A tyrosine on a helix of our target, a bacterial polyketide cyclase, sits where the tail of a 63-residue minibinder comes to rest. Just before it in the chain, a tryptophan, a glycine and a proline meet the binder's three helices.

Here is the target: MQMTKIINAPQERVWEILTDTRLWPLWGPSISAVDSPRRYLVTGLQGRVKTAVGLWLPFEITRFEAPDYWHWRVAGIPATGHRVTRRAAGGCELSFEFPLWAGPYALVCRRAAENIARLALEI

And here is the starting binder: SEEERLKAEMRRLVDELLDADGPEEEYAIMRKLYKVVMKLAGRPPSEAGLKAYIFFNANYFPN

The two are predicted to dock like this:
């Protein structure tokens, strides 16, 4: 299942925002802090994220296909995929992929995409 | 099949959720989603299960 947003910013800027773990708390509504041994994502990167309710959960980057896709597991459960592609008409298209059973998570993904768009349009 | 019908219903309900006007409409749609998920799982719905479903989707899985 996917939530998709068109962003009037360069694909490369949105990709940087998605892959810089220091920025995650600024756009991920359910992330209040990140504990990662690396700032930028690589395949197999493992760390912890602090949820909005203060709970630390382990994560692992399970796919990292620069410059346009990554996926992760959180607490051992497959979580979201993240895809960003250039648009011929300008800007880029950002998609969050999430499990079918997690339908309400579409609202969280929409909020995250809105936050990413705002960050990408800031200089 | 019944499975395919229920999956299509979930996709439709997510589209409705994204178009919902306010928290009360969102909650009503999430309740419907939960019932479909329970049907697919072969499990009875419950109020505690609904609260866990909403909490999990809103707070447990970071983006």
């Amino acid at each position: 299942m996917q939530m998709t947003k068109i962003i009037n910013a360069p694909q490369e800027r949105v990709w940087e925002i998605l892959t810089d773990t220091r920025l995650w708390p600024l756009w991920g509504p359910s992330i209040s802090a990140v504990d990662s041994p690396r700032r930028y994502l690589v395949t197999g990167l493992q760390g912890r994220v602090k949820t909005a309710v203060g709970l630390w959960l382990p994560f692992e980057i399970t796919r990292f296909e620069a410059p346009d896709y990554w996926h992760w597991r959180v607490a051992g459960i497959p979580a979201t995929g993240h895809r960003v592609t250039r648009r011929a008409a300008g800007g880029c298209e950002l998609s969050f992929e999430f499990p079918l059973w997690a339908g309400p998570y579409a609202l969280v993904c929409r909020r995250a995409a809105e936050n990413i768009a705002r960050l990408a349009l800031e200089i | 099949s019944e499975e395919e019908r229920l999956k299509a219903e979930m996709r439709r309900l997510v589209d409705e959720l994204l178009d919902a006007d306010g928290p009360e409409e969102e909650y009503a749609i999430m309740r419907k989603l939960y019932k479909v998920v329970m049907k697919l799982a072969g499990r009875p719905p419950s109020e505690a299960g609904l609260k866990a479903y909403i909490f999990f989707n809103a707070n447990y899985f970071p983006n």

Every structure is computed, and every effect on binding is a model's judgment of the interface, not a measurement. Each mutant is built on the current lead and compared with it, and swaps are always in the binder.

We begin with L33Q, in helix 2, where leucine lies against the target's G103 and P104. This mutant is predicted to bind far better and becomes the current lead. Glutamine keeps both neighbours, while the binder's M10 and L18 pick up target M1 and M3. A polar amide may suit the exposed backbone around a glycine better than a hydrocarbon does.

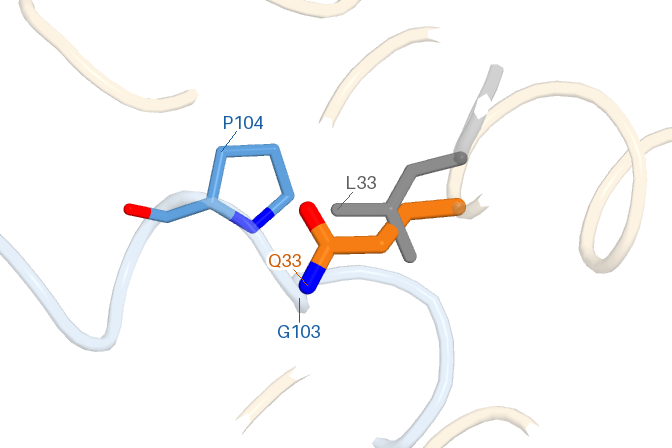
L33Q beside target G103 and P104, with the old side chain gray, the new one orange and target residues blue. Each close-up shows one of several predicted models, with close polar atoms joined by dashes; only those that persist from model to model count as bonds in the text.

L17P changes a helix 1 leucine that rests on target P104 and L107. Predicted binding is far worse, and the binder cannot be placed reliably. Proline lacks a backbone amide hydrogen, so it probably disrupts the helix.

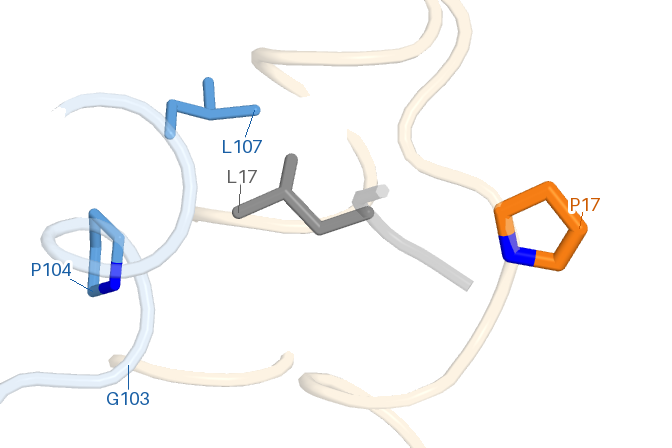
L17P laid onto the earlier pose, with target G103, P104 and L107.

In helix 3, F56W enlarges a ring that leans on target W101. The prediction is about the same, so the lead stays. Tryptophan only grazes W101, and its extra surface seems to go unused.

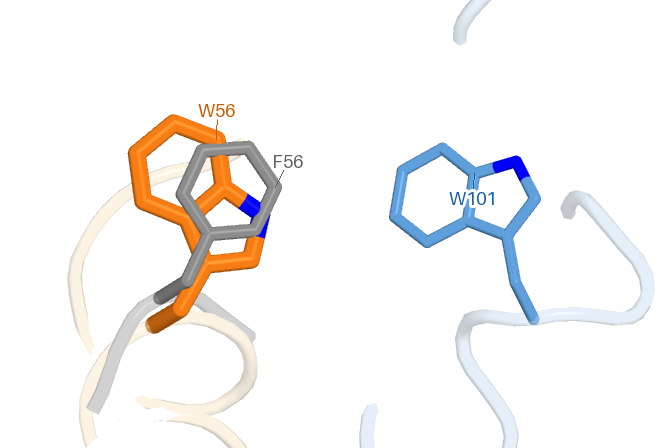
F56W next to target W101.

Now take V37A with F61Y. The valine touches target W101, and the phenylalanine, in the tail, meets target A79, P99, W101 and Y105. The pair is predicted to bind worse. Alanine hardly reaches W101, while tyrosine trades P99 for target I77. Thinner packing on W101 could be the cost, but we cannot separate the swaps.

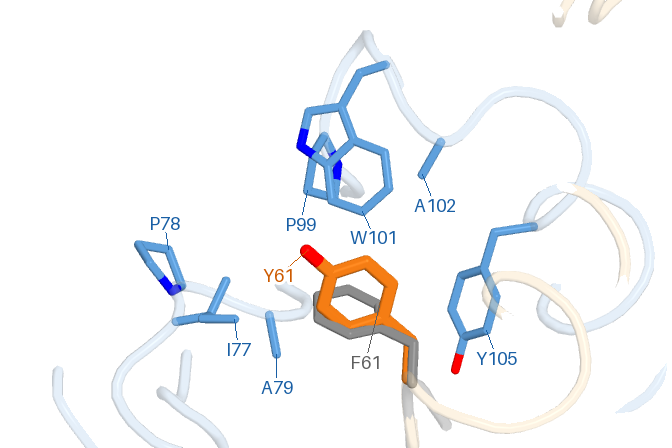
F61Y among target I77, A79, P99, W101 and Y105.

L18F alters a helix 1 leucine that contacts target M3, A106 and R110, its backbone hydrogen-bonded to R110. The mutant is predicted to bind worse. Phenylalanine keeps M3 and R110 but loses A106, suggesting that a flat ring fits less well than a branched chain.

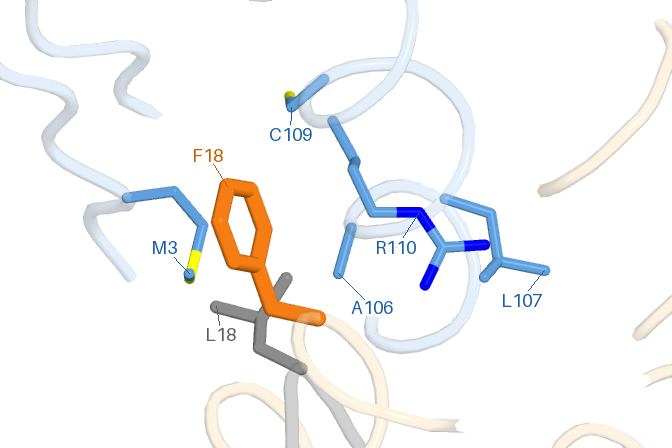
L18F with target M3, A106 and R110.

F61L removes the tail's ring from among target A79, P99, W101 and Y105. Predicted binding is essentially unchanged, and we keep phenylalanine. Leucine retains W101, Y105 and the backbone hydrogen bonds to target S30 and Y105, which may be all this position needs.

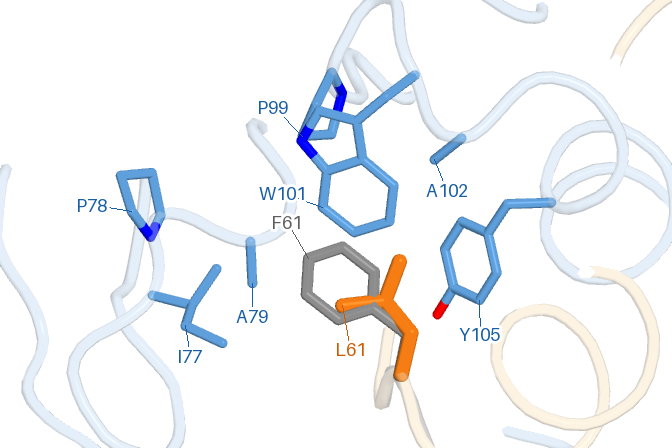
F61L near target A79, P99, W101 and Y105.

With L18G, we take away the side chain facing target M3, A106 and R110. This one is predicted to bind far worse, with no trustworthy pose. Glycine likely costs both packing and helix stability.

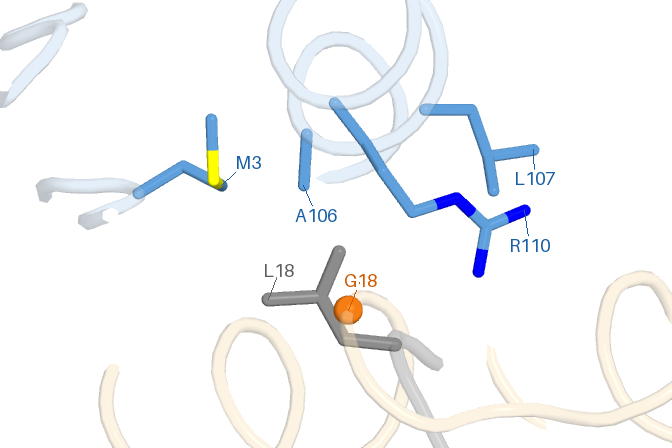
L18G opposite target M3, A106 and R110.

Next we pair Y60I with N63Q. The tyrosine, ending helix 3, touches target L55; the terminal asparagine hydrogen-bonds to target S30 and, through its backbone, to T80, H82 and Y105. The mutant is predicted to bind better, and both swaps join the current lead. Glutamine keeps those bonds and spreads across the target's W27 to S30 stretch, V108 and A112, while isoleucine makes only glancing contacts. Glutamine's extra reach is a plausible reason, though neither swap is tested alone.

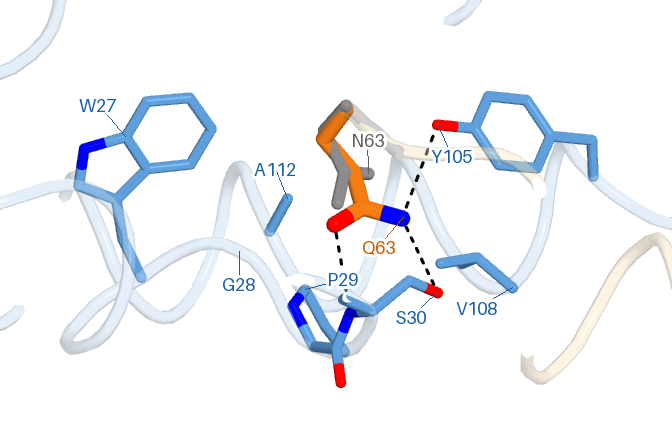
N63Q amid target W27 to S30, Y105, V108 and A112.

L18A trims the leucine on target M3, A106 and R110 to a methyl group. Binding is predicted to be far worse. The backbone bond to R110 survives, and the binder's E26 gains a salt bridge to that arginine, but the packing at 18 is gone. Since alanine favors helices, the missing nonpolar bulk is the likely cause.

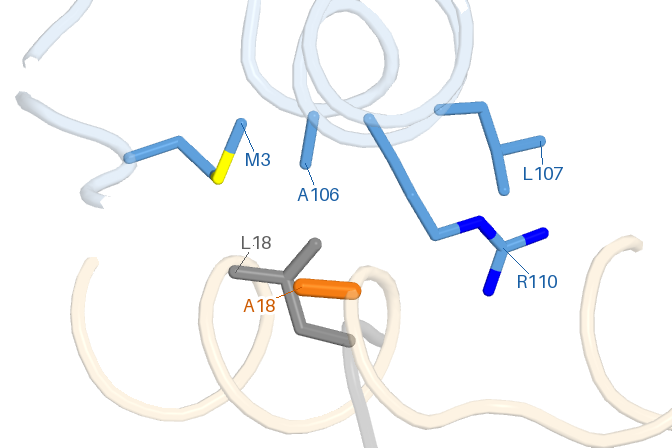
L18A facing target M3, A106 and R110.

L18D and A58Y change that same leucine and a helix 3 alanine whose backbone bonds to target S30. Together they are predicted to bind far worse, and no dependable pose emerges. A charge in place of nonpolar packing is probably costly, though the tyrosine may contribute.

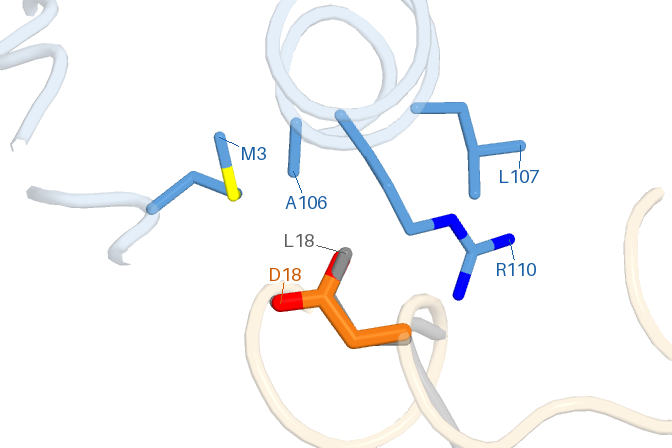
L18D laid onto the earlier pose, with target M3, A106 and R110.

Q33M replaces the glutamine over target G103 and P104. The mutant is predicted to bind worse. Methionine touches the same pair, but elsewhere the binder's N57, A58 and P62 lose contacts. As with leucine, a nonpolar chain appears less suitable here than an amide.

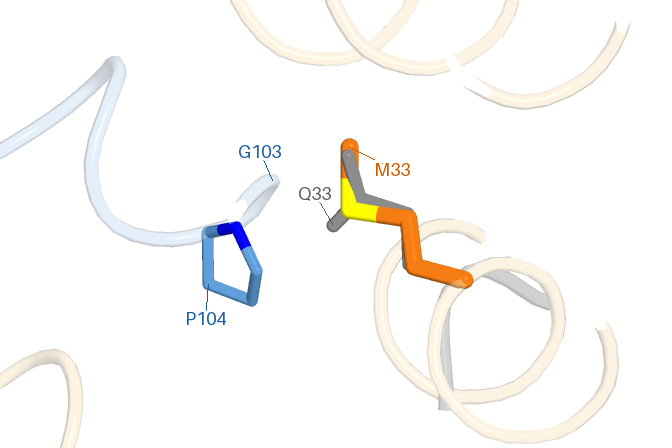
Q33M over target G103 and P104.

Early in helix 1, K7R exchanges a lysine lying on target L100. The prediction hardly moves, and lysine stays. Arginine meets L100 too, so either long, positive side chain seems to serve.

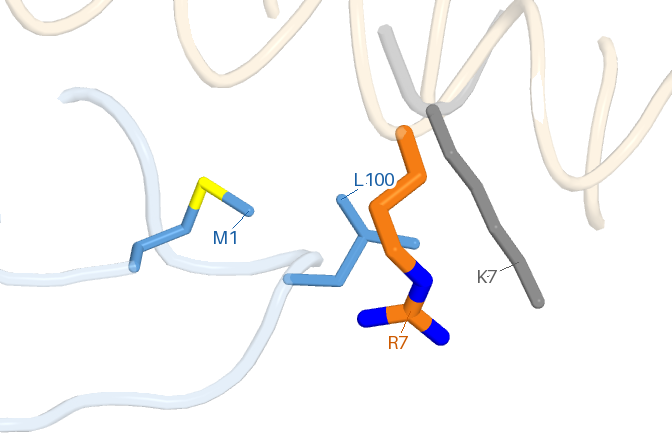
K7R with target M1 and L100.

Consider L17A with Y53F. The leucine covers target P104 and L107; the tyrosine, in helix 3, touches P104 and hydrogen-bonds to the backbone of target W101. This combination is predicted to bind far worse. Alanine just brushes L107, and phenylalanine keeps P104 but has no hydroxyl for the bond. Either loss, or both, could be responsible.

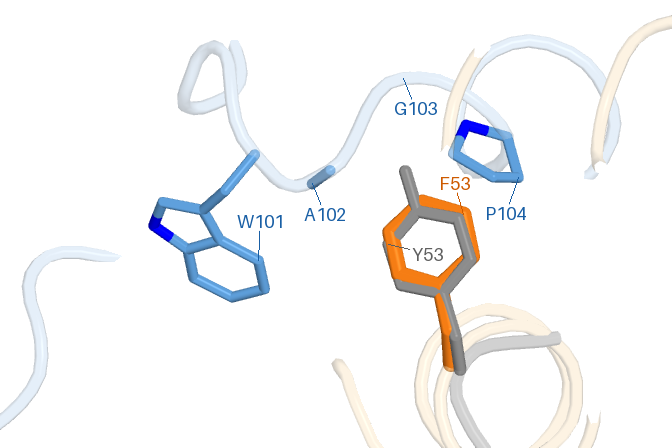
Y53F beside target W101 to P104.

A58L enlarges the alanine whose backbone bonds to target S30. It is predicted to bind better, and we carry it forward. Leucine reaches target P104, while the binder's F61 takes over the backbone bond to S30. Added nonpolar cover on the proline ring probably explains the gain.

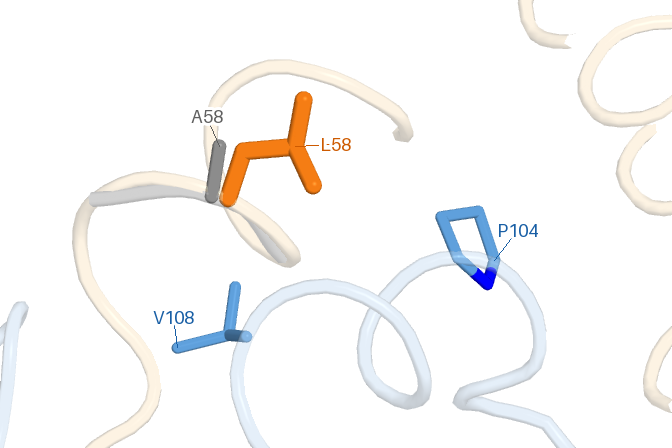
A58L with target P104 and V108.

In the tail, F61W comes with P62A. The phenylalanine sits among target residues including W101 and Y105, and the proline nestles against target I31, V49, W72 and V74. Predicted binding is worse. Tryptophan adds target I77 and P78, but alanine keeps only W72 of the proline's cluster. Underfilling that cluster may matter, although the larger ring could too.

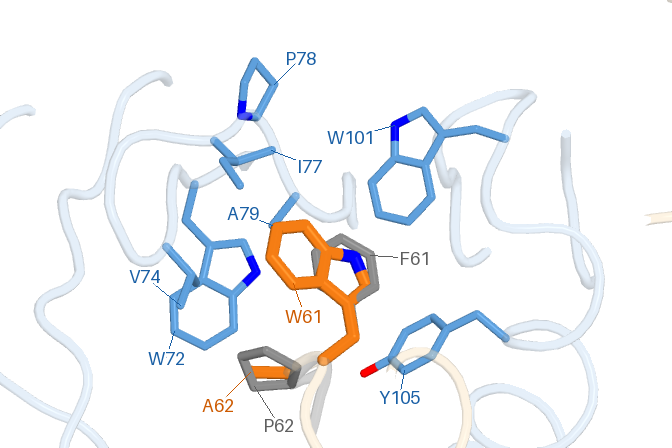
F61W and P62A near target W72, V74, I77, W101 and Y105.

L17Y and Q63E act on the leucine over target P104 and L107 and the glutamine along target W27 to S30. The mutant is predicted to bind worse. Tyrosine adds target A106 and a hydrogen bond to the P104 backbone, but the binder's Q33 loses P104; glutamate loses W27. Crowding at 17 and the new charge at 63 are both possible causes.

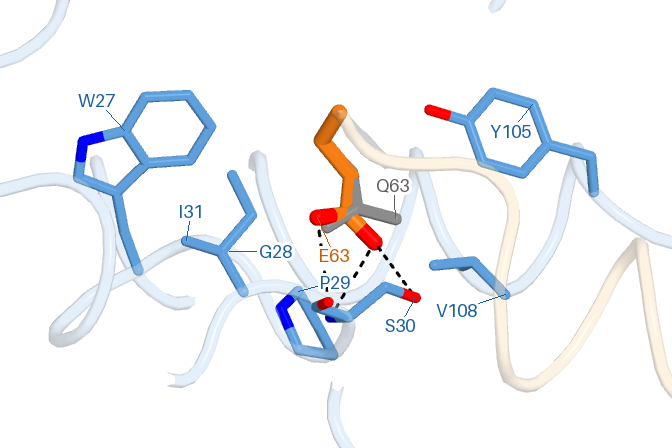
Q63E alongside target W27 to I31, Y105 and V108.

Q33L with N57L replaces the glutamine on target G103 and P104 and a helix 3 asparagine that touches target A102, P104 and Y105, hydrogen-bonding to the Y105 backbone. The pair is predicted to bind worse. Position 33 keeps its neighbours, while the new leucine at 57 gains target W101 and gives up Y105. Our earlier comparison at 33 suggests that swap could suffice, so the effect of N57L remains uncertain.

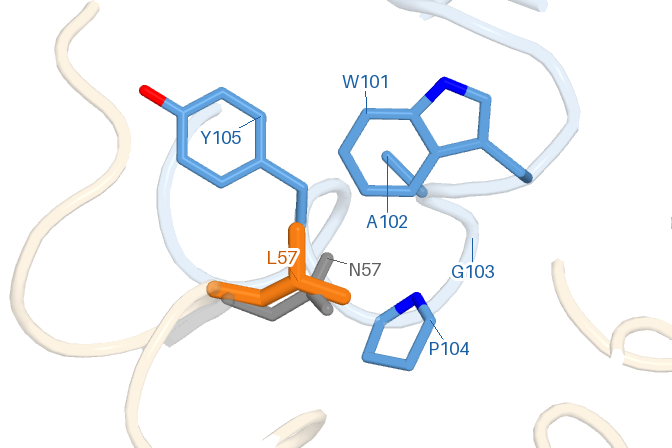
N57L against target W101 to Y105.

F56I puts a branched chain in place of the ring on target W101. Predicted binding holds about level, and the current lead stands. Isoleucine makes no lasting target contact, which suggests this position contributes little.

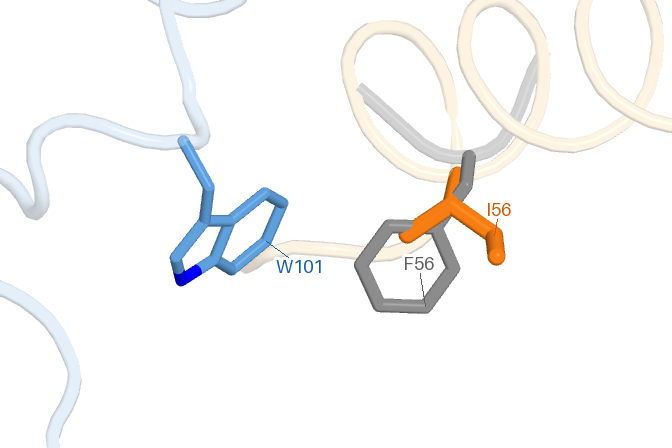
F56I near target W101.

The best design overall carries L33Q, A58L, Y60I and N63Q, and is predicted to bind far better than the start, with a confidently modelled interface.

Its sequence is: SEEERLKAEMRRLVDELLDADGPEEEYAIMRKQYKVVMKLAGRPPSEAGLKAYIFFNLNIFPQ

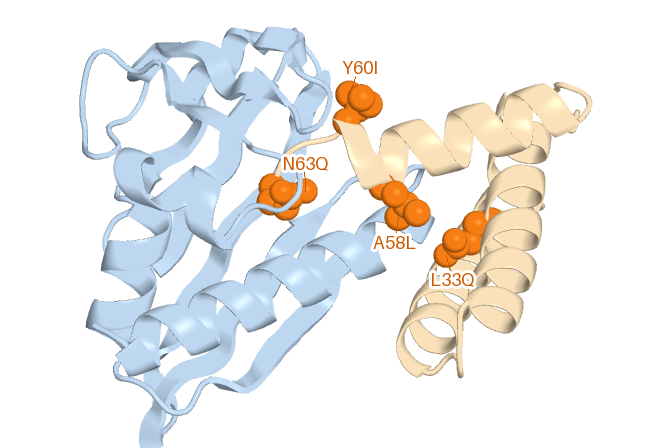
The final complex, with the target pale blue, the binder pale orange and side chains that differ from the start as orange spheres.

So what does this target want? The predictions favor leucine at binder position 18, against target A106 and R110, where smaller and aromatic replacements both fall short. They also favor leucines at 17 and 58 around target P104, with glutamine at 33 rather than leucine or methionine. On the less certain evidence of paired swaps, they favor the binder's V37 and hydrogen-bonding Y53 at target W101, its P62 in the nonpolar cluster, and a neutral glutamine at 63 reaching along the target's loop.

Binder positions 7, 56 and 61 tolerate the single swaps tried. What the predictions argue against is proline or glycine at the contact positions of helix 1, shrinking the side chains that pack the interface, and, more tentatively, negative charge at 18 or 63.